How can a small helical protein cover a mix of aromatic, aliphatic and charged side chains, keeping water off the greasy ones without stranding the polar ones? That is the problem posed by this site on an HTH araC/xylS-type domain-containing protein from Actinomycetes, approached here with a 67-residue minibinder of two helices.

Target sequence: MQLLLTEVLRLHLDTAPAAGHGWLTALRDPVLGPALEQLHSAPDRKWTVAELASAAAVSRSVIDERFRTVLGRSSIRYLHDWRMHIAQNLLASTSLPIGSVARRVGYDSEEAFSRAFKRAFGEAPSLWRSTGSADAAGLRTAARRR

Starting binder: MSEKLERLKREREELREIFKEAAKEFDEMVETGEGSEEELDELDEEIFKIYIRIKLLRWRIKQEEKQ

The two are predicted to dock like this:
């Protein structure tokens, strides 16, 4: 049942309501789906558009067009957003040092990571972790010791 | 066997069920034509948030299993 409904939707992608509902479309897209799986599995890898295109068996221009037209953002911007999402989770749910979090999401410099995180979430990582912002976001409720 | 690992796996399975239900609702709204554009956009955003949480948990589980 679920598979049949999904197949009908895929067959009518160009006839779906002009809704522009990009996320579910992207997840089901035969090019974007594989590319997204690659980015999600290795957030710390220095992905290039060429590598993503190779993984999806398409040209670089096809990858760029699909990310822009379906997701409204570049593949590299998507990777950045994914890295920031993982970082937020790690800060809220572990006691890993900031530098360790930075490395796990692909930053060589804690300073570069801290700038990116502050730009994405409004506070530096250490402050975000310590001020209850994680609690307000519902990501972690316990164990702030220091 | 870590209690943290088991909790992450359980949460992922629960979210997978929620994802399936949300995707089914989306497909039904499209098929019947009964959803407004705004309702479809909102459900699409919710589906993506659920999907992203599932992928986050998959990554976290793999990190915990490497220990």
């Amino acid at each position: 049942m679920q598979l049949l409904l999904t197949e009908v939707l895929r067959l009518h992608l160009d006839t779906a309501p002009a809704a522009g509902h990009g996320w579910l479309t992207a997840l089901r897209d035969p090019v974007l789906g594989p590319a997204l799986e690659q980015l999600h599995s290795a957030p710390d890898r220095k992905w290039t558009v060429a590598e993503l295109a190779s993984a999806a068996a398409v040209s670089r221009s096809v990858i760029d067009e699909r990310f822009r037209t379906v997701l409204g953002r570049s593949s590299i911007r998507y990777l950045h957003d994914w890295r920031m999402h993982i970082a937020q989770n790690l800060l809220a749910s572990t006691s890993l040092p900031i530098g360790s979090v930075a490395r796990r999401v692909g930053y060589d410099s804690e300073e570069a990571f801290s700038r990116a995180f502050k730009r994405a979430f409004g506070e530096a990582p250490s402050l975000w972790r310590s001020t209850g912002s994680a609690d307000a976001a519902g990501l972690r409720t316990a164990a702030r010791r220091r | 066997m870590s209690e943290k690992l088991e909790r992450l796996k359980r949460e992922r399975e629960e979210l997978r069920e929620i994802f399936k239900e949300a995707a089914k609702e989306f497909d039904e709204m499209v098929e019947t034509g009964e959803g407004s554009e705004e309702e479809l956009d909102e459900l699409d955003e919710e589906i993506f948030k659920i999907y992203i949480r599932i992928k986050l948990l998959r990554w976290r589980i793999k990190q915990e299993e490497k220990q």

All structures and effects come from computation, not from experiment. Each candidate adds mutations to the reference, the best binder so far, and is compared with it.

## Candidate 1: Y51V

Is Y51V predicted to bind more strongly or more weakly than the reference?

Result: Much more weakly. Binder Y51, on helix 2, lies against target L27 and H40 and hydrogen-bonds to H40. With valine, no reliable bound arrangement emerges, plausibly because it has neither the ring's reach nor its hydroxyl.

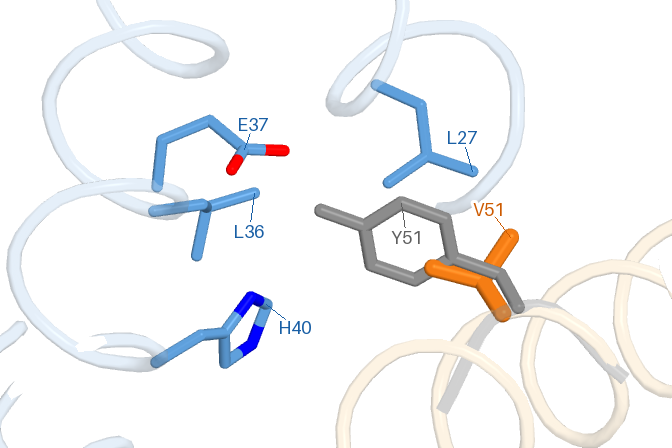
Y51V on the earlier pose near target L27 and H40, with the old side chain gray, the new one orange and target residues blue. In every panel, a dashed line is a polar contact in that particular model; a bond that most other predictions lack is treated as absent in the text.

## Candidate 2: L40H/F48M/Y51V

Is L40H/F48M/Y51V bad news for binding?

Result: Yes, predicted binding suffers. The binder sits differently, with V51 meeting target W23 instead of L27 and H40. Binder M48 extends beyond W23 to W82 and H85, and the binder's new H40 rests on target H21, which leucine only grazed. These additions apparently cannot replace the tyrosine.

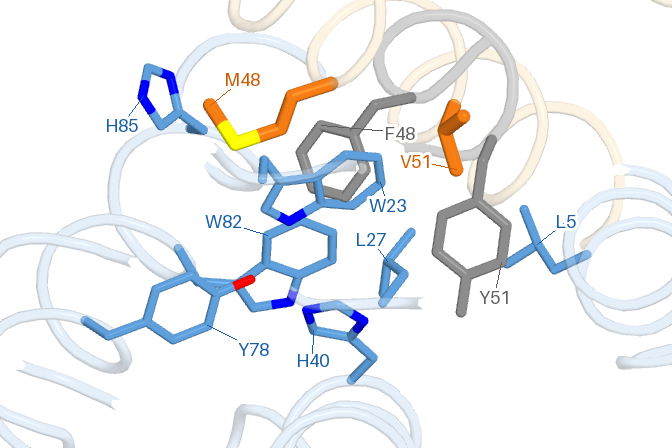
F48M and Y51V with target W23, L27, H40, W82 and H85.

## Candidate 3: F48L

Is F48L harmful or helpful?

Result: Very harmful, the prediction suggests. Leucine still touches target W23, as the helix 2 phenylalanine did, but the binder shifts and its W59 loses target I86 and L90. Despite gains by binder Y51 and L56, a broad ring seems to seat the helix better than a branched chain.

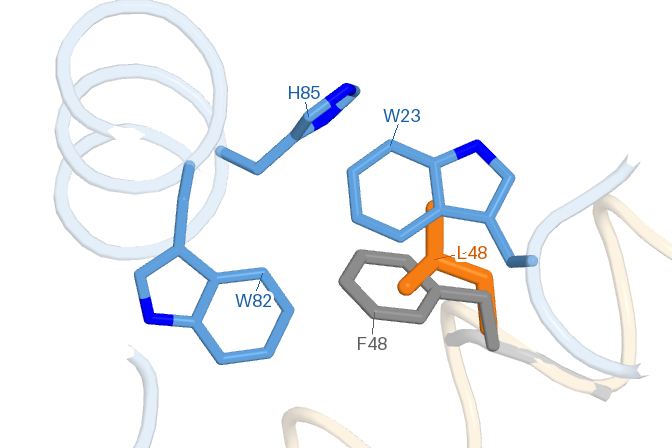
F48L near target W23, W82 and H85, with the old binder overlaid on the new pose.

## Candidate 4: E45A/F48V/K55F

Does E45A/F48V/K55F gain or lose affinity?

Result: It loses predicted affinity. On the binder, A45 gives up a faint touch on target W23, while V48 keeps that neighbour. F55 reaches target H40, S41, P43 and I86 but cannot keep lysine's salt bridge to target E37, and binder R58 loses its bridge too. Lost charge pairing or the missing ring at 48 could be responsible.

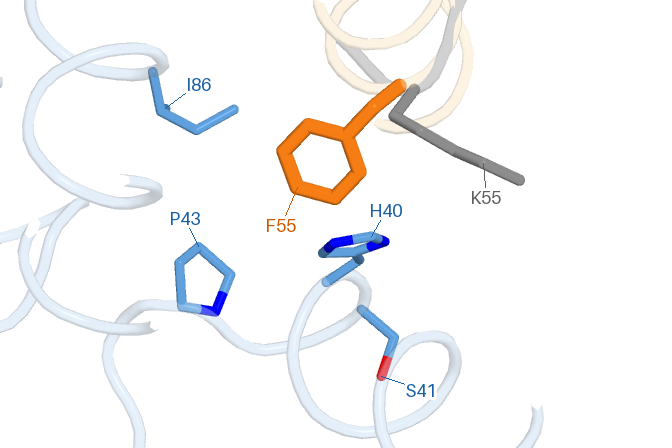
K55F beside target H40, S41, P43 and I86, with the old binder overlaid on the new pose.

## Candidate 5: F26Q/W59L

Would you expect F26Q/W59L to destabilise the complex?

Result: Yes, severe destabilisation is likely, and no dependable pose is found. Binder F26, on helix 1, covers target H21 and L24, while W59, late in helix 2, covers target P43, I86 and L90. Both mutations remove aromatic surface, so their effects cannot be separated.

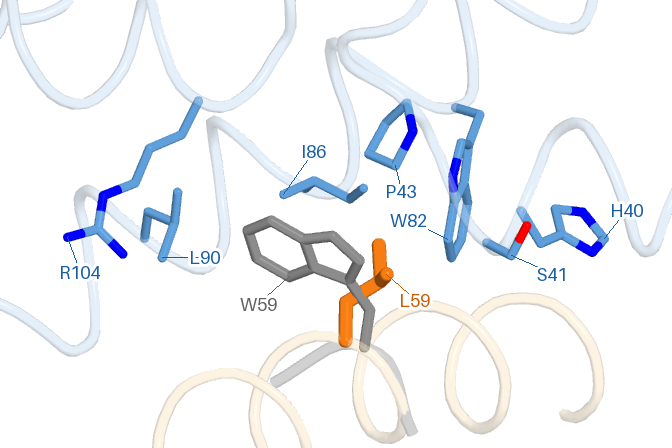
W59L on the earlier pose near target P43, I86 and L90.

## Candidate 6: D41R

Which better describes D41R, a stronger binder or a weaker one?

Result: A stronger one, by prediction, and it becomes the reference. Binder D41, on helix 2, hydrogen-bonds to H21 in a target loop, whereas arginine only brushes P17. The binder shifts and its W59 reaches target R104. That repositioning may matter, since the local contacts do not explain the gain.

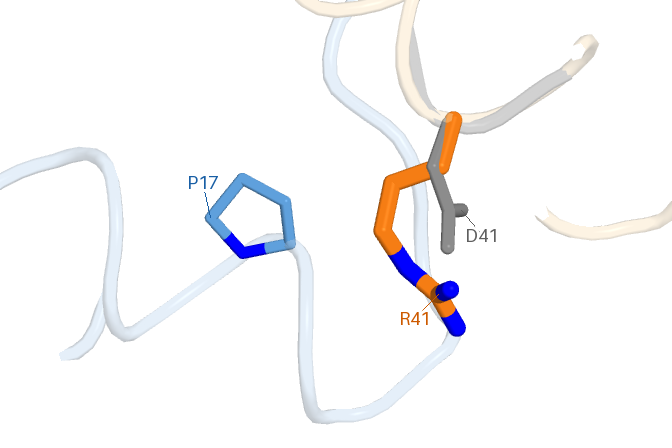
D41R near target P17, with the old binder overlaid on the new pose.

## Candidate 7: F48H/K55W

Does F48H/K55W spell trouble for binding?

Result: Yes, modelled binding falls. Binder H48 adds a hydrogen bond to target W23, and W55 lies along target H40, S41 and W82. However, both binder 55 and R58 lose their salt bridges to target E37, and binder W59 leaves I86. The new hydrogen bond apparently does not cover these costs.

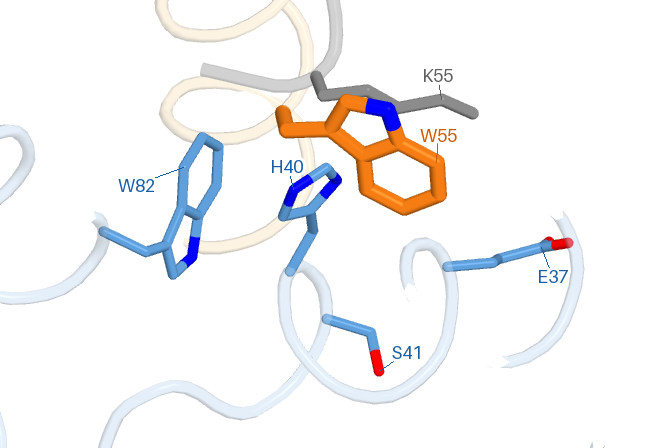
K55W with target E37, H40, S41 and W82.

## Candidate 8: E14Q/K49F/Y51M

Does E14Q/K49F/Y51M help or harm?

Result: It appears very harmful, yielding no trustworthy docked model. Binder E14 has no lasting target contact, and K49 sits near the like-charged target R10, so neither looks costly to replace. Losing the Y51 ring against target L27 and H40 is the likeliest cause, though it is not isolated here.

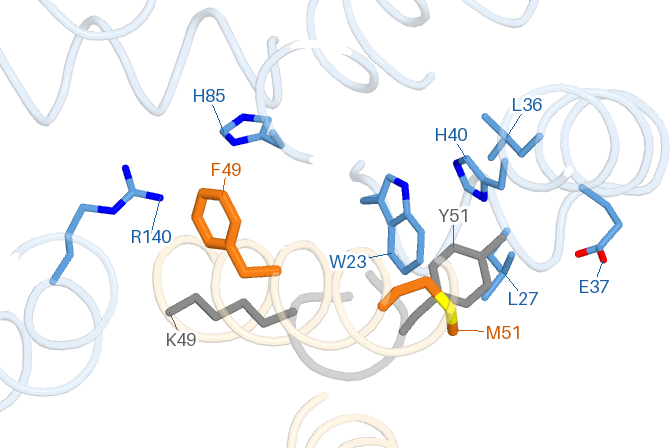
Y51M and K49F with target W23, L27, H40 and H85.

## Candidate 9: E46L/F48M

What happens to affinity with E46L/F48M?

Result: Computed affinity drops. Binder position 46 has no stable target contact before or after. Methionine at 48 still meets target W23, and a shift brings binder Y51 there too. The contacts show no clear loss, though the result fits a preference for phenylalanine at 48.

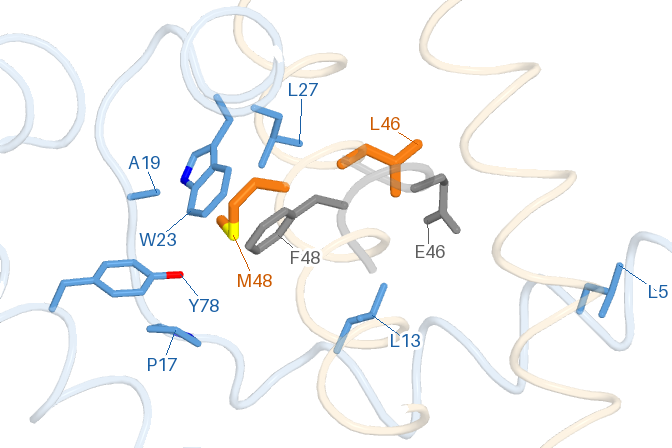
F48M and E46L with target L13, P17, W23 and Y78.

## Candidate 10: D27E/E46Y

Is D27E/E46Y likely to destabilise the complex?

Result: Yes, greatly, and the model no longer places the binder with confidence. Binder D27, on helix 1, forms a salt bridge with target R28, while E46 has no regular partner. Glutamate keeps the charge, but its extra length may spoil the pairing. The tyrosine could also be responsible.

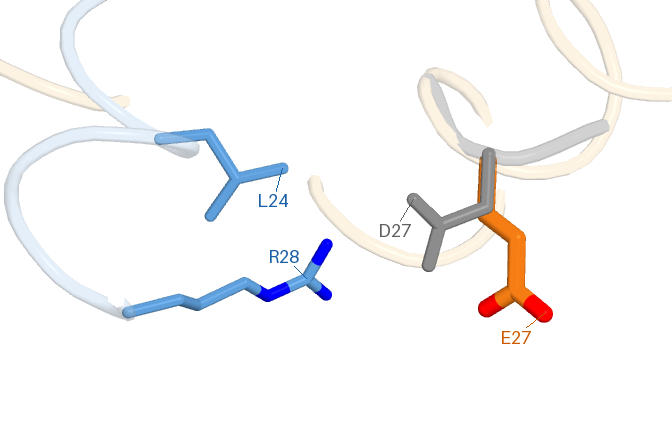
D27E on the earlier pose beside target L24 and R28.

## Candidate 11: F48D/Y51R/L56M

Is F48D/Y51R/L56M a stronger or a weaker binder?

Result: Far weaker in the prediction, with no credible pose. Charges replace the binder rings that meet target W23, L27 and H40, and methionine replaces the leucine against target I86 and N89. Shedding water from charged groups on this largely nonpolar patch is probably expensive.

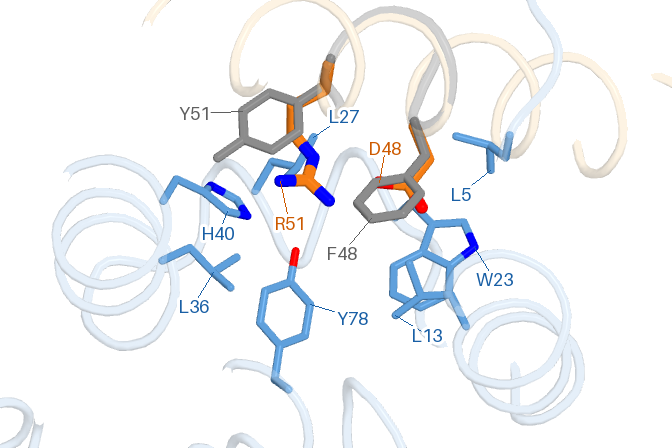
Y51R and F48D on the earlier pose near target W23, L27 and H40.

## Candidate 12: E45N

Is E45N bad news for binding?

Result: Yes, predicted binding suffers badly. In this reference, binder E45 forms a salt bridge with target R10, despite the nearby negative D14. Asparagine holds no contact and the binder shifts: F48 gains target W82 and H85, but K55 loses target H40 and R58 loses target E37. The R10 bridge may help hold this particular pose.

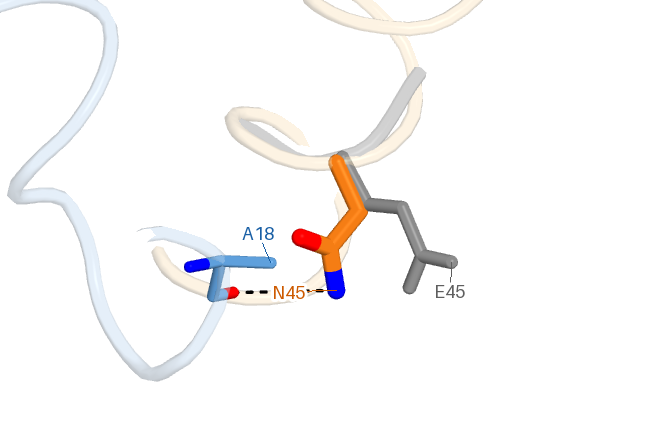
E45N near target A18, with the old binder overlaid on the new pose.

## Candidate 13: K24A/L56V

Is K24A/L56V harmful or helpful?

Result: Helpful, according to the model, so both mutations enter the reference. Binder position 24 makes no lasting target contact either way. V56 keeps target I86 and N89 and adds L90. As the binder shifts, its I47 gains target W23 and F48 gains W82 and H85, though K55 leaves H40. The shorter valine may let helix 2 settle closer, but K24A could contribute.

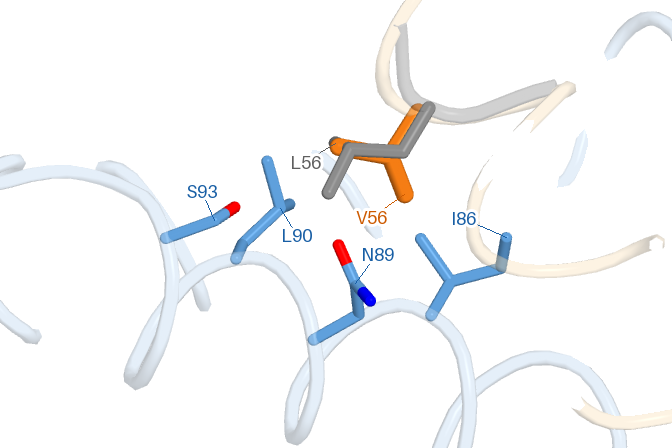
L56V beside target I86, N89, L90 and S93, with the old binder overlaid on the new pose.

## Candidate 14: Y51F/K55R

Does Y51F/K55R gain or lose affinity?

Result: Neither; predicted affinity is about the same, and the reference stays. Binder F51 keeps target W23, H40 and W82 but loses L27. Where lysine touches only target W82, R55 adds a salt bridge to target E37 and a hydrogen bond to the H40 backbone. The ring at 51 may matter more than its hydroxyl, or the two mutations may offset each other.

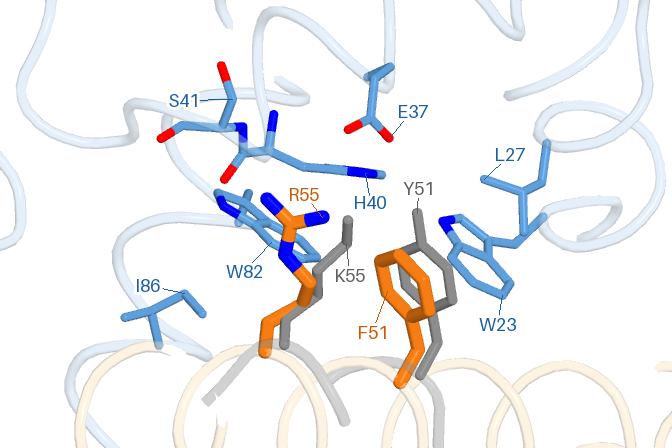
Y51F and K55R with target W23, L27, E37, H40 and W82.

## Candidate 15: E45N/I52V/K55H

Would you expect E45N/I52V/K55H to destabilise the complex?

Result: No, the complex is likely stabilised, and this becomes the reference. Binder V52 keeps target W82, H85 and I86 while releasing N89, and H55 adds target H40 to lysine's contact with W82. Binder E45 already lacks its salt bridge in the preceding reference, which may be why asparagine is now tolerated. No single mutation can be credited.

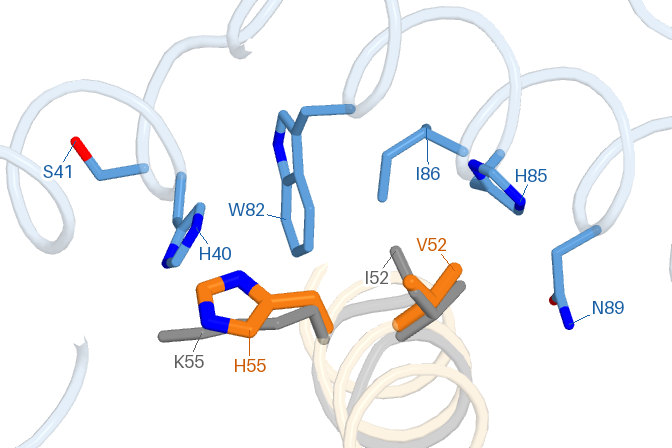
I52V and K55H with target H40, W82, H85, I86 and N89.

## Candidate 16: F26L/E28R

Does F26L/E28R make a stronger binder or a weaker one?

Result: Neither; it is predicted to bind about equally, and is not kept. Binder L26 retains target L24 and adds H21, suggesting that a nonpolar side chain can serve here without a ring. Binder position 28 has no persistent target contact with either charge.

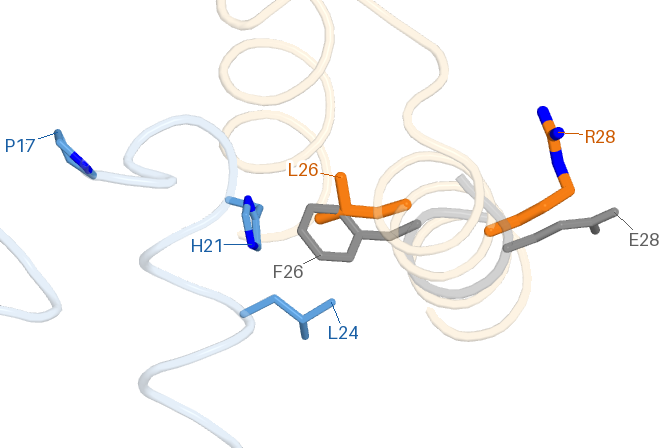
F26L and E28R with target P17, H21 and L24.

## Candidate 17: E42A/R60Q

Is E42A/R60Q bad news for binding?

Result: No, the prediction is neutral, and the reference stays. Binder position 42 holds no target contact either way. R60 lies against target S93 and T94 and hydrogen-bonds to the S93 backbone, whereas glutamine only skims them. After a shift, binder R53 hydrogen-bonds to target N89 and S93, perhaps compensating.

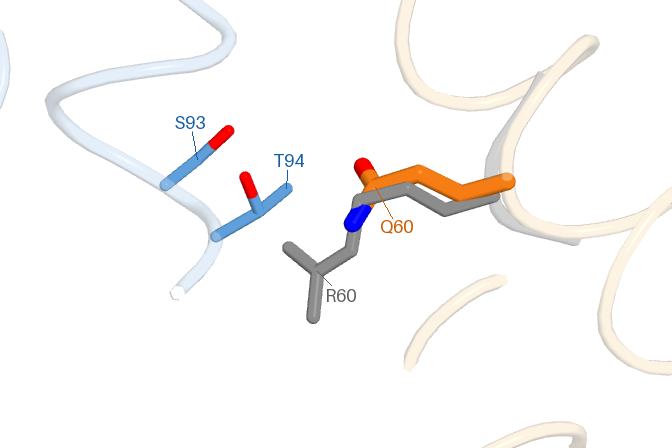
R60Q beside target S93 and T94.

## The best design

Candidate 15 is the best overall. It carries K24A/D41R/E45N/I52V/K55H/L56V and is predicted to bind far better than the start, with a confidently modelled interface.

Final binder: MSEKLERLKREREELREIFKEAAAEFDEMVETGEGSEEELRELDNEIFKIYVRIHVLRWRIKQEEKQ

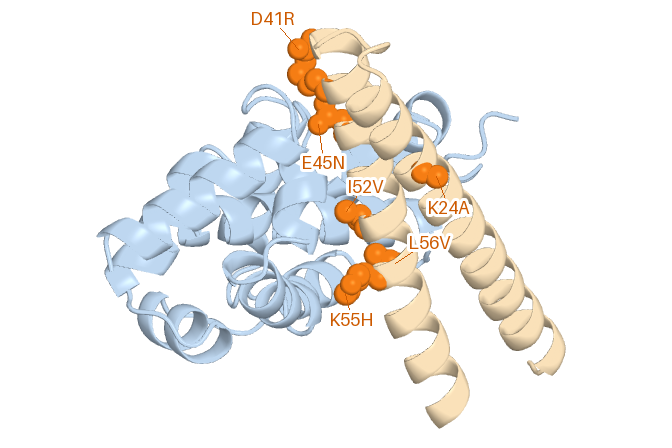
The whole final complex, with the target pale blue, the binder pale orange and side chains that differ from the start as orange spheres.

## What does this target want?

The predictions favor an aromatic core on binder helix 2: phenylalanine at 48 against target W23, W82 and H85, and tyrosine, or possibly phenylalanine, at 51 against target W23, H40 and W82. The best design surrounds this with compact valines at 52 and 56 along the target helix bearing I86, and histidine at 55 against target H40 and W82, all introduced in combinations. Binder W59 covers target L90, L96 and R104, while a nonpolar residue at binder 26 covers target L24.

Among polar residues, the predictions favor arginine over aspartate at binder 41. The best design also keeps binder D27 paired with target R28, and the unvaried binder D44 hydrogen-bonded to the backbone of target G22, W23 and L24.

The predictions argue against aliphatic or charged replacements at 48 and 51, and more tentatively against bulky rings at 55, shrinking W59 or lengthening D27. They also advise checking the current pose before removing a charge, since E45N is costly alone when it breaks a salt bridge, yet belongs to the best design once that bridge is gone.